Recognition of a DUF985 domain-containing protein by a nanobody

The surface that this nanobody covers on its target, a DUF985 domain-containing protein, consists mostly of loops. Through it runs a stretch of chain that passes from one helical segment, along a loop, into another, presenting backbone groups among aromatic and polar side chains. The nanobody meets this surface with all three complementarity-determining regions (CDRs) and part of its framework. Every structure and binding effect described here is computed rather than measured.

Target sequence: MSSLSAKKVKEILNLEPLQGEGGWFVQTYAATETIAAGQFGDNRYNGPRSTSTAIYYLLEPDTFSEMHCLASDEVFHHYLGGAVEMLQLHPDGRSETILIGPDLAAGQRPQVLVPRGVWQGSRLLQAEGFALLGCTVSPGFEFADYQSAPREELIAKWPNEAESIAKLTRG

Starting nanobody sequence: QLQLVESGGGLVQAGGSMRLSCAASGFTLSGSAGWHRQAPGKQRELVAKIFGGGTYYDDSVKGRFTISRDNTKNTVYLQMNSLKVEDTAVYYCAANDLFSIDFKKYWGQGTQVTVSS

Co-folded model of the target and the binder:
């Protein structure tokens, strides 16, 4: 099988740079059914949300997904390319590193949940190539639900992950 | 006590400019913060958001509005240029409690922006 380049994948799927977070993406699905803003008895959403959205998401060695947090659950799916290393920082102070990829025997997982309220960031594990992921967010993603934090504040709350946080933040 | 206070709204002629300010007390705007607007009879919508080293703009304002932040004043700004009548709305500043498990969003009181033709 011929190698499929990141450039070709970007062209075939019509990927765009993801402003702020990093990497390349395209939204392929937004459900037409919605849930009300107050459906869960809180203020997490500023208006109605689609019941689900889905994207393609591409990482290369010179990009990374900046540490961020969403108001909805997100499921990552590995489709093509190399493994992706994800850091998760949980509200209770726990942290974990997960390898997203197809090699089950090596401890990689092709499907990974990020629960709402969990901080996460990711980068391609290998120094070359790319990874193509799918991400589904339910209730659906809107930028109103996206949070970031300064590096120093993340490190203060998860000090044992200071080095990993530094690699997944821009300041 | 966590509080956001908007200022800078008012009446402006189409094609004009206006700058909104949002000052925070009781927490820092070091994470992410945003401006939303609500026109009469419409849902509140995100206009612009600042986070990490990046920004987000709704397509209807891209190229005309600029969000910025001054951490020394704990203040976020929205510079609005080339204003149109359809930009008329109450503008709200919003921020989240960074590490709250309930994702509670804090809102200012709103400031009216009215663009006349």
């Amino acid at each position: 099988m011929s190698s499929l380049s990141a450039k070709k994948v970007k062209e075939i799927l019509n990927l765009e740079p993801l402003q702020g977070e990093g990497g390349w993406f395209v939204q392929t699905y937004a459900a037409t059914e919605t849930i009300a803003a107050g459906q869960f008895g809180d203020n997490r959403y500023n208006g109605p949300r689609s019941t689900s959205t889905a994207i393609y998401y591409l990482l290369e060695p010179d990009t990374f997904s900046e540490m961020h947090c969403l108001a909805s659950d997100e499921v990552f799916h590995h489709y093509l390319g190399g493994a992706v290393e994800m850091l998760q920082l949980h509200p209770d102070g726990r942290s974990e590193t997960i390898l997203i990829g197809p090699d089950l025997a090596a401890g990689q997982r092709p499907q990974v949940l990020v629960p709402r309220g969990v901080w996460q960031g990711s980068r391609l594990l290998q120094a070359e190539g790319f990874a193509l992921l799918g991400c589904t967010v339910s209730p659906g993603f809107e930028f109103a639900d996206y949070q970031s934090a300064p590096r120093e504040e993340l490190i203060a709350k998860w000090p044992n992950e200071a080095e990993s946080i530094a690699k997944l933040t821009r300041g | 006590q966590l509080q956001l206070v908007e200022s800078g709204g008012g009446l402006v002629q189409a094609g004009g400019s206006m700058r909104l300010s949002c000052a925070a007390s009781g927490f820092t705007l070091s994470g992410s913060a945003g401006w939303h607007r609500q026109a009469p009879g419409k849902q509140r919508e995100l206009v612009a958001k600042i986070f990490g080293g990046g920004t987000y703009y709704d397509d209807s304002v891209k190229g005309r509005f600029t969000i910025s932040r001054d951490n020394t004043k704990n203040t976020v700004y929205l510079q609005m240029n080339s204003l149109k009548v359809e930009d008329t709305a109450v503008y709200y500043c919003a921020a989240n409690d960074l590490f709250s498990i309930d994702f509670k969003k804090y809102w200012g009181q709103g400031t009216q922006v009215t663009v006349s033709s």

Residues are numbered sequentially along each chain, not by an antibody scheme. Each round makes one substitution in the baseline, the best design up to that point.

Round 1. The CDR2 substitution G54Y sharply decreases predicted affinity. The original glycine only grazes target G20, and the tyrosine variant cannot be placed on the target with confidence, so it has no contacts to compare. Glycine fits tight spaces and adopts backbone angles that other residues resist, and either property may be needed here. The starting design remains the baseline.

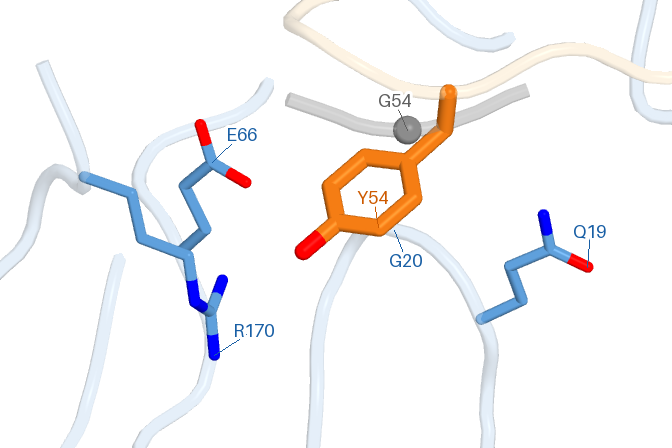
G54Y near target Q19, G20, E66 and R170, with the old residue in gray, the new side chain in orange and target residues in blue. Dashes in these pictures mark polar contacts in a single prediction; the description keeps to bonds found in a majority of the models.

Round 2. F99D, in CDR3, is predicted to destabilize the complex severely. The phenylalanine lies against target W119, E153, L154, K157 and W158, whereas the aspartate variant yields no reliable binding arrangement. Two tryptophans and a leucine make natural partners for an aromatic ring. A short carboxylate probably covers little of this patch and is costly to strip of water, even with a lysine nearby. F99 stays.

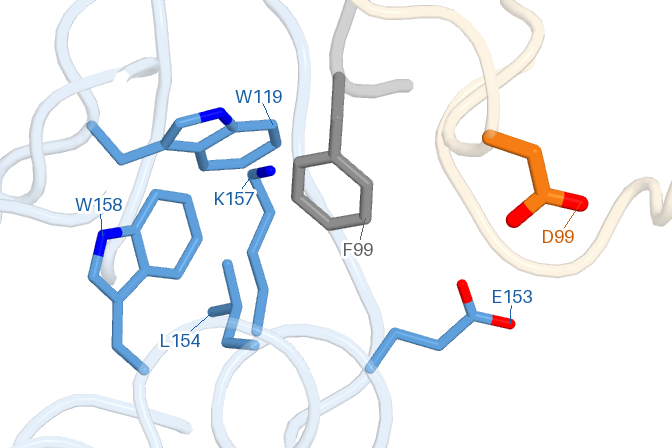
F99D, with the variant laid onto the earlier design's pose, beside target W119, E153, L154, K157 and W158.

Round 3. With K49M in CDR2, predicted affinity increases. The lysine donates hydrogen bonds to the backbone of target F143, A144 and Y146; methionine gives these up and rests against F143 and A144. Elsewhere, binder S32 gains hydrogen bonds to the backbone of target Y146 and S148, while binder F51 loses contact with target G20. The lysine's bonds may not repay the cost of partly burying its charge, and a neutral side chain may also let CDR1 settle against the target loop. K49M enters the baseline.

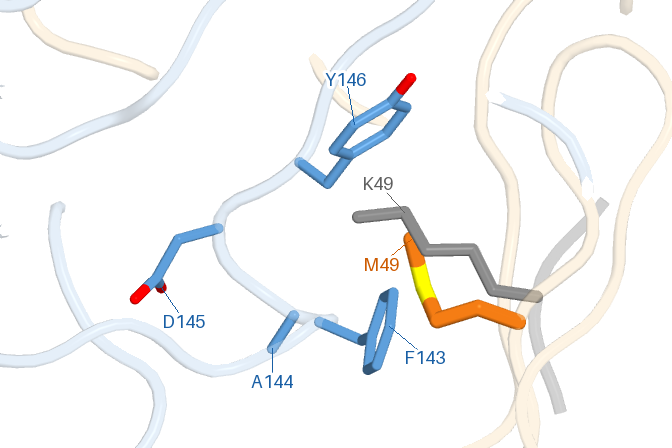
K49M beside target F143, A144, D145 and Y146.

Round 4. The CDR1 variant G31L scores far below the baseline. Glycine makes only marginal contact with target S148, and no dependable model of the complex emerges with leucine in its place. The branched side chain might crowd the interface or alter the shape of CDR1, but there are no contacts to decide the matter. The substitution is dropped.

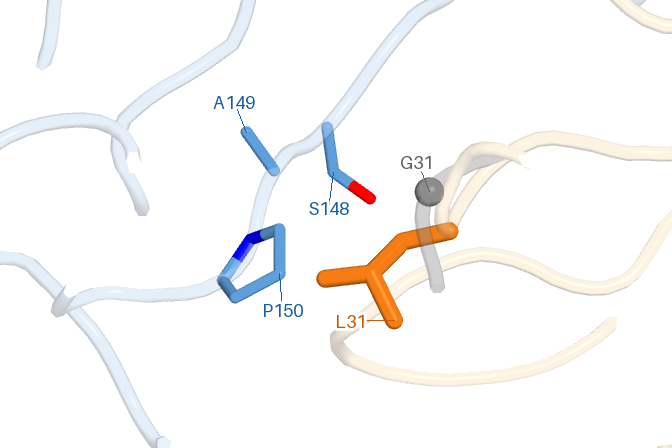
G31L near target S148, A149 and P150.

Round 5. In CDR3, F103G is predicted to diminish binding greatly. The phenyl ring touches target C69, L70, A71, G117 and Q147, while glycine keeps no persistent contact with the target. Binder S32, M49 and F51 pick up interactions with target S148, Y146 and G20, respectively, but these evidently do not compensate. Removing the side chain likely leaves a gap where several target loops meet. The baseline keeps F103.

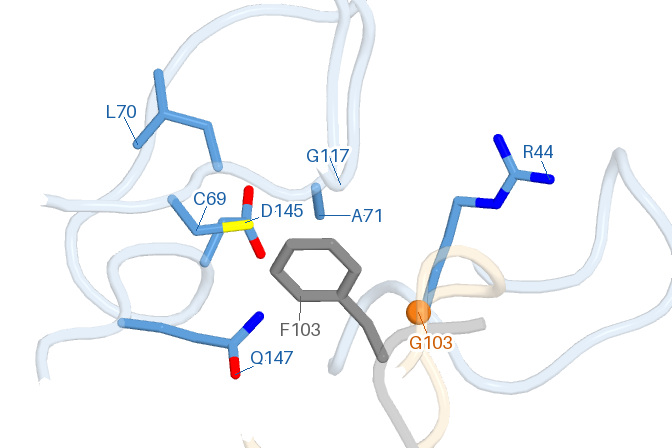
F103G among target R44, C69, L70, A71, G117, D145 and Q147.

Round 6. S32T adds a methyl group in CDR1, and predicted affinity decreases steeply. Serine forms hydrogen bonds to the backbone of target Y146 and S148 and to the S148 side chain. Threonine preserves the bonds to S148 and leans on target Q147, but loses the bond to Y146. Branching so near the main chain may keep the hydroxyl from its best orientation, which would make even this conservative exchange costly. Serine is retained.

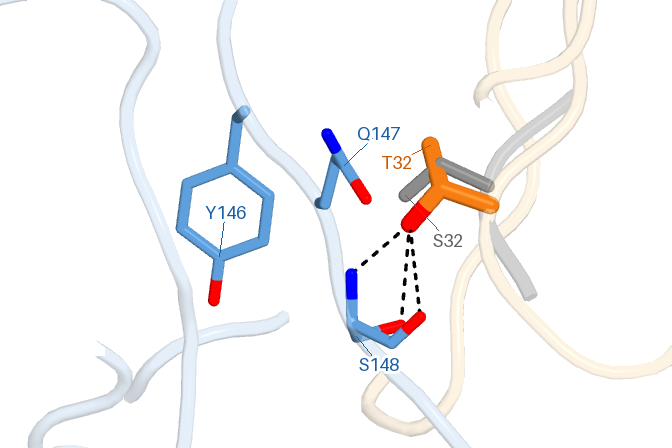
S32T alongside target Y146, Q147 and S148.

Round 7. Y56M, in CDR2, is inferior to the baseline by the score. Both side chains lie against target F143, so the identity of the partner does not explain the difference. One plausible reading is that a flat, rigid ring suits the phenylalanine better than a flexible thioether chain, which must give up more freedom on binding. Y56 remains.

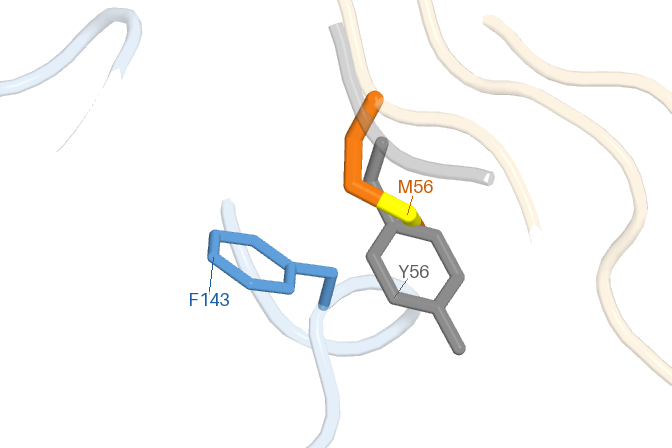
Y56M next to target F143.

Round 8. The CDR3 substitution D102G scores far below the baseline. Aspartate merely brushes target R44, and glycine has an equally faint contact with target R116. These contacts do not account for so large a loss. The aspartate may help shape CDR3 or complement the nearby arginines at a distance, and glycine may leave the loop too mobile. The baseline is unchanged.

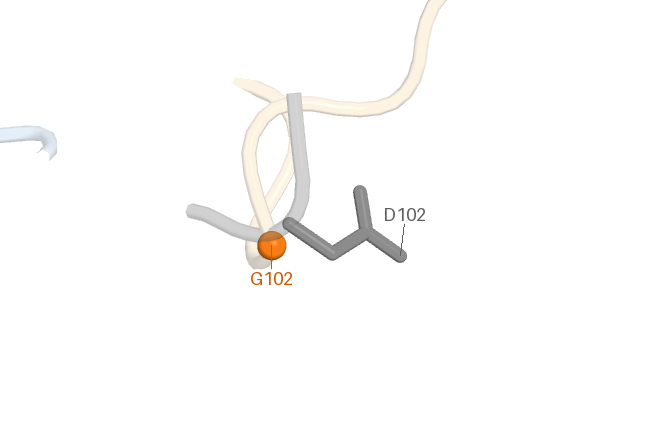
D102G in the binder, with no target residue close enough to be drawn.

Round 9. F103Y adds a hydroxyl to the CDR3 ring and is predicted to diminish binding. Tyrosine retains the contacts with target C69, L70, A71 and Q147, loses that with G117, and forms a hydrogen bond to the backbone of target D145. The new bond apparently fails to pay for desolvating the hydroxyl or shifting the ring to accommodate it. Phenylalanine is kept.

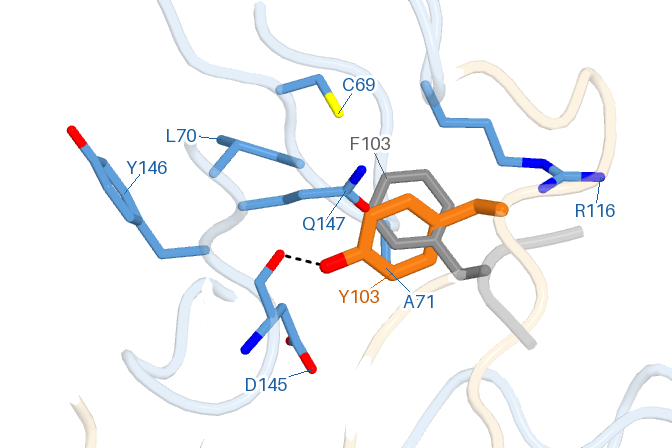
F103Y among target C69, L70, A71, R116, D145, Y146 and Q147.

Round 10. With N96T in CDR3, predicted affinity is essentially unchanged. Asparagine and threonine each sit against target Q147, and neither forms a hydrogen bond to the target. Either small polar side chain seems able to supply this simple contact. As the exchange brings no clear gain, N96 stays in the baseline.

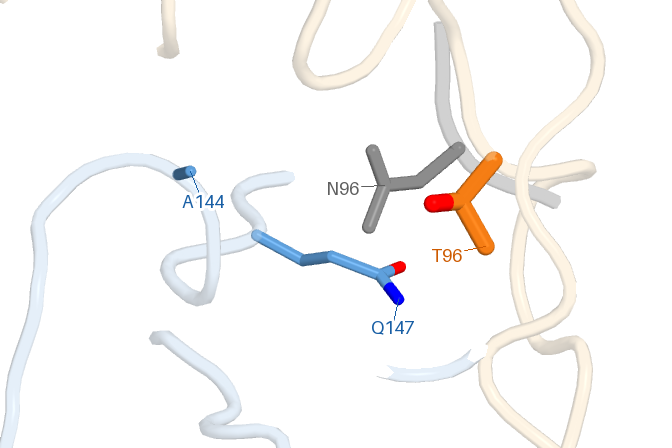
N96T near target A144 and Q147.

Round 11. G31R, in CDR1, is predicted to destabilize the complex. Where glycine scarcely reaches target S148, arginine forms a salt bridge with target E66, lies along S148, A149 and P150, and donates hydrogen bonds to the backbone of A149 and G171. Meanwhile, binder S30 loses its contact with target P150. The new interactions may offset part of a penalty for placing a large side chain here, which would explain why arginine fares less badly than leucine yet still trails glycine. G31 is retained.

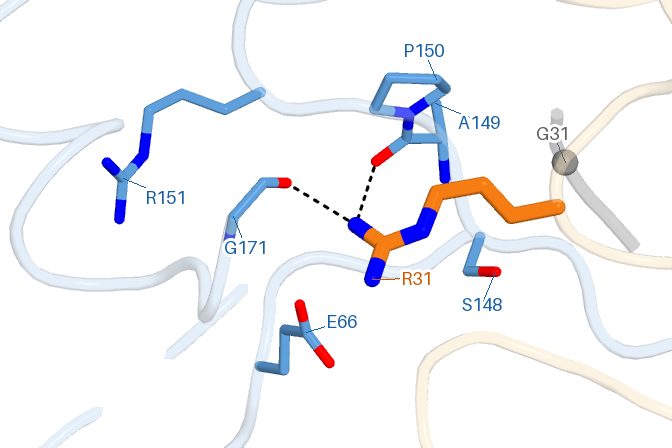
G31R with target E66, S148, A149, P150, R151 and G171.

Round 12. The CDR3 variant F103M scores about level with the baseline. Methionine maintains the ring's contacts with target C69, L70 and A71, though not those with G117 and Q147. Taken with the glycine and tyrosine results, this suggests that the site calls for nonpolar bulk, which need not be aromatic. The baseline continues with F103.

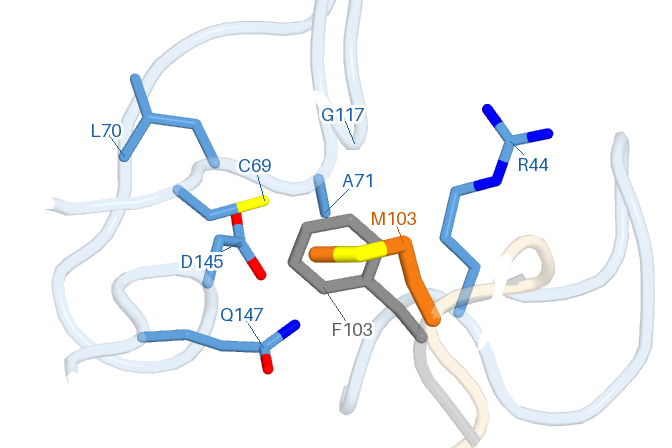
F103M among target R44, C69, L70, A71, G117, D145 and Q147.

Round 13. In CDR2, G52N is predicted to boost binding. Glycine offers a backbone hydrogen bond to target S148. Asparagine keeps it, rests on target A149, and adds hydrogen bonds to target E66 and to the backbone of A149 and G171. Binder S32 also gains hydrogen bonds with target Q147, as binder N96 loses contact with that residue. The amide reaches much the same partners as the arginine at position 31, perhaps at lower cost because it is short, neutral and suitably placed. G52N joins K49M in the baseline.

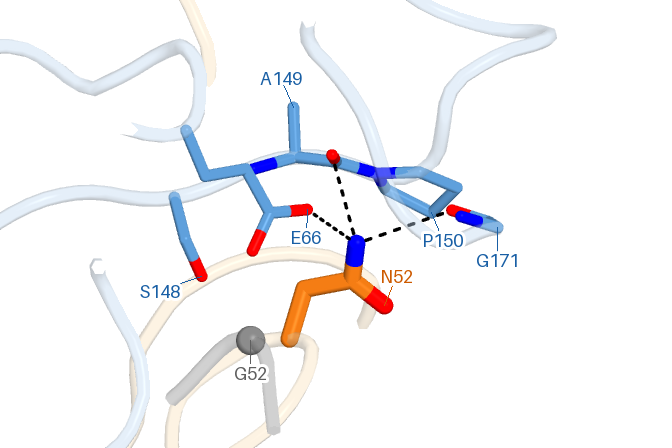
G52N with target E66, S148, A149, P150 and G171.

Round 14. S32E, in CDR1, is far inferior to this baseline by the score. Serine now forms hydrogen bonds with target Y146, Q147 and S148; glutamate loses them all and simply lies against Q147. Binder H36 and M49 also lose their packing with target N46 and A144, respectively, although binder F51 gains contact with target S148 and binder F103 with target R44. A long, charged side chain probably cannot occupy the serine's niche beside the target backbone, and the scattered changes suggest that the nanobody shifts. The substitution is discarded.

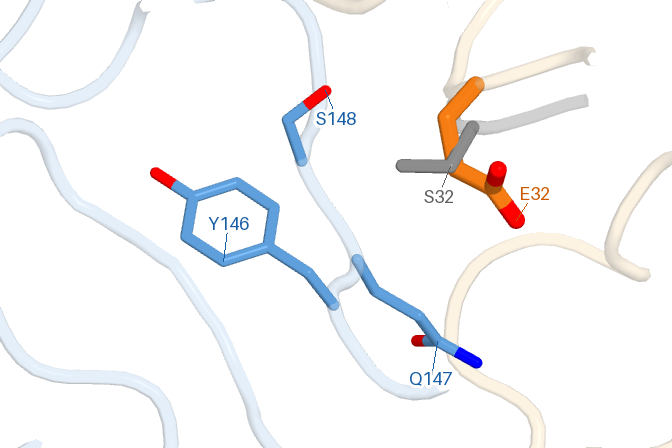
S32E alongside target Y146, Q147 and S148.

Round 15. At the same position, S32V greatly decreases predicted affinity. Valine touches target Q147 and S148 but makes none of the serine's hydrogen bonds. Binder M49 trades target A144 for Y146, binder F51 regains target G20, and the framework residues H36 and W107 no longer pack against target N46. Valine has the branching of threonine without its hydroxyl, so the replacements tried here together point to a need for both small size and a well-aimed polar group. S32 stays.

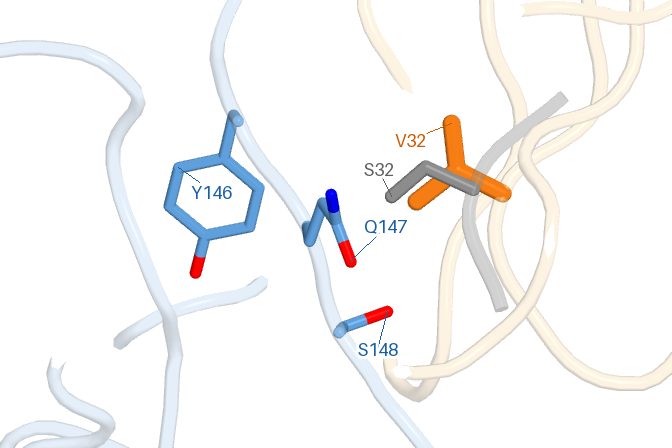
S32V alongside target Y146, Q147 and S148.

The best design overall carries K49M and G52N. It scores far above the starting nanobody, and its interface is predicted with confidence.

Final nanobody sequence: QLQLVESGGGLVQAGGSMRLSCAASGFTLSGSAGWHRQAPGKQRELVAMIFNGGTYYDDSVKGRFTISRDNTKNTVYLQMNSLKVEDTAVYYCAANDLFSIDFKKYWGQGTQVTVSS

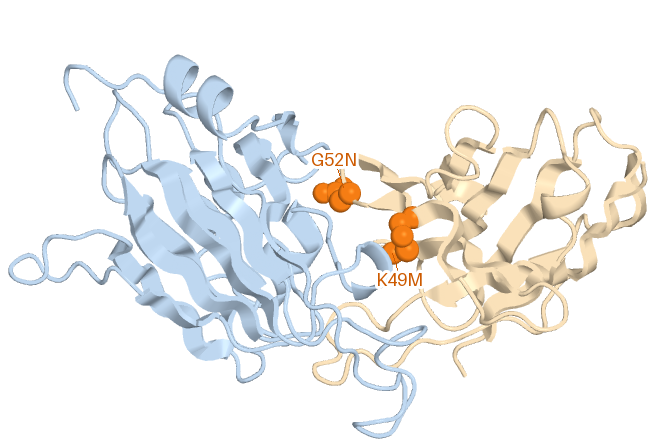
The whole final complex, with the target in pale blue, the binder in pale orange and the side chains introduced by K49M and G52N as orange spheres.

For this target, the predictions favor a binder that meets the loop from Y146 to A149 with compact, neutral hydrogen-bonding groups. Serine is preferred at binder position 32, and asparagine at position 52, where it also reaches target E66 and G171. Nonpolar packing surrounds this polar center. The favored choices are phenylalanine at 99 against target W119, L154 and W158; phenylalanine or methionine at 103 against target C69, L70 and A71; tyrosine at 56 against target F143; and methionine over lysine at 49 beside target A144. Binder position 96 accepts asparagine or threonine, while the framework contacts around target N46 remain untested by substitution.

The predictions disfavor branching or a long acidic side chain at binder position 32, a carboxylate at 99, and either a missing side chain or an added hydroxyl at 103. They also argue for keeping binder G31, G54 and D102, although these hardly touch the target. On this surface, added contacts appear to help only when the residue making them fits without disturbing its neighbors.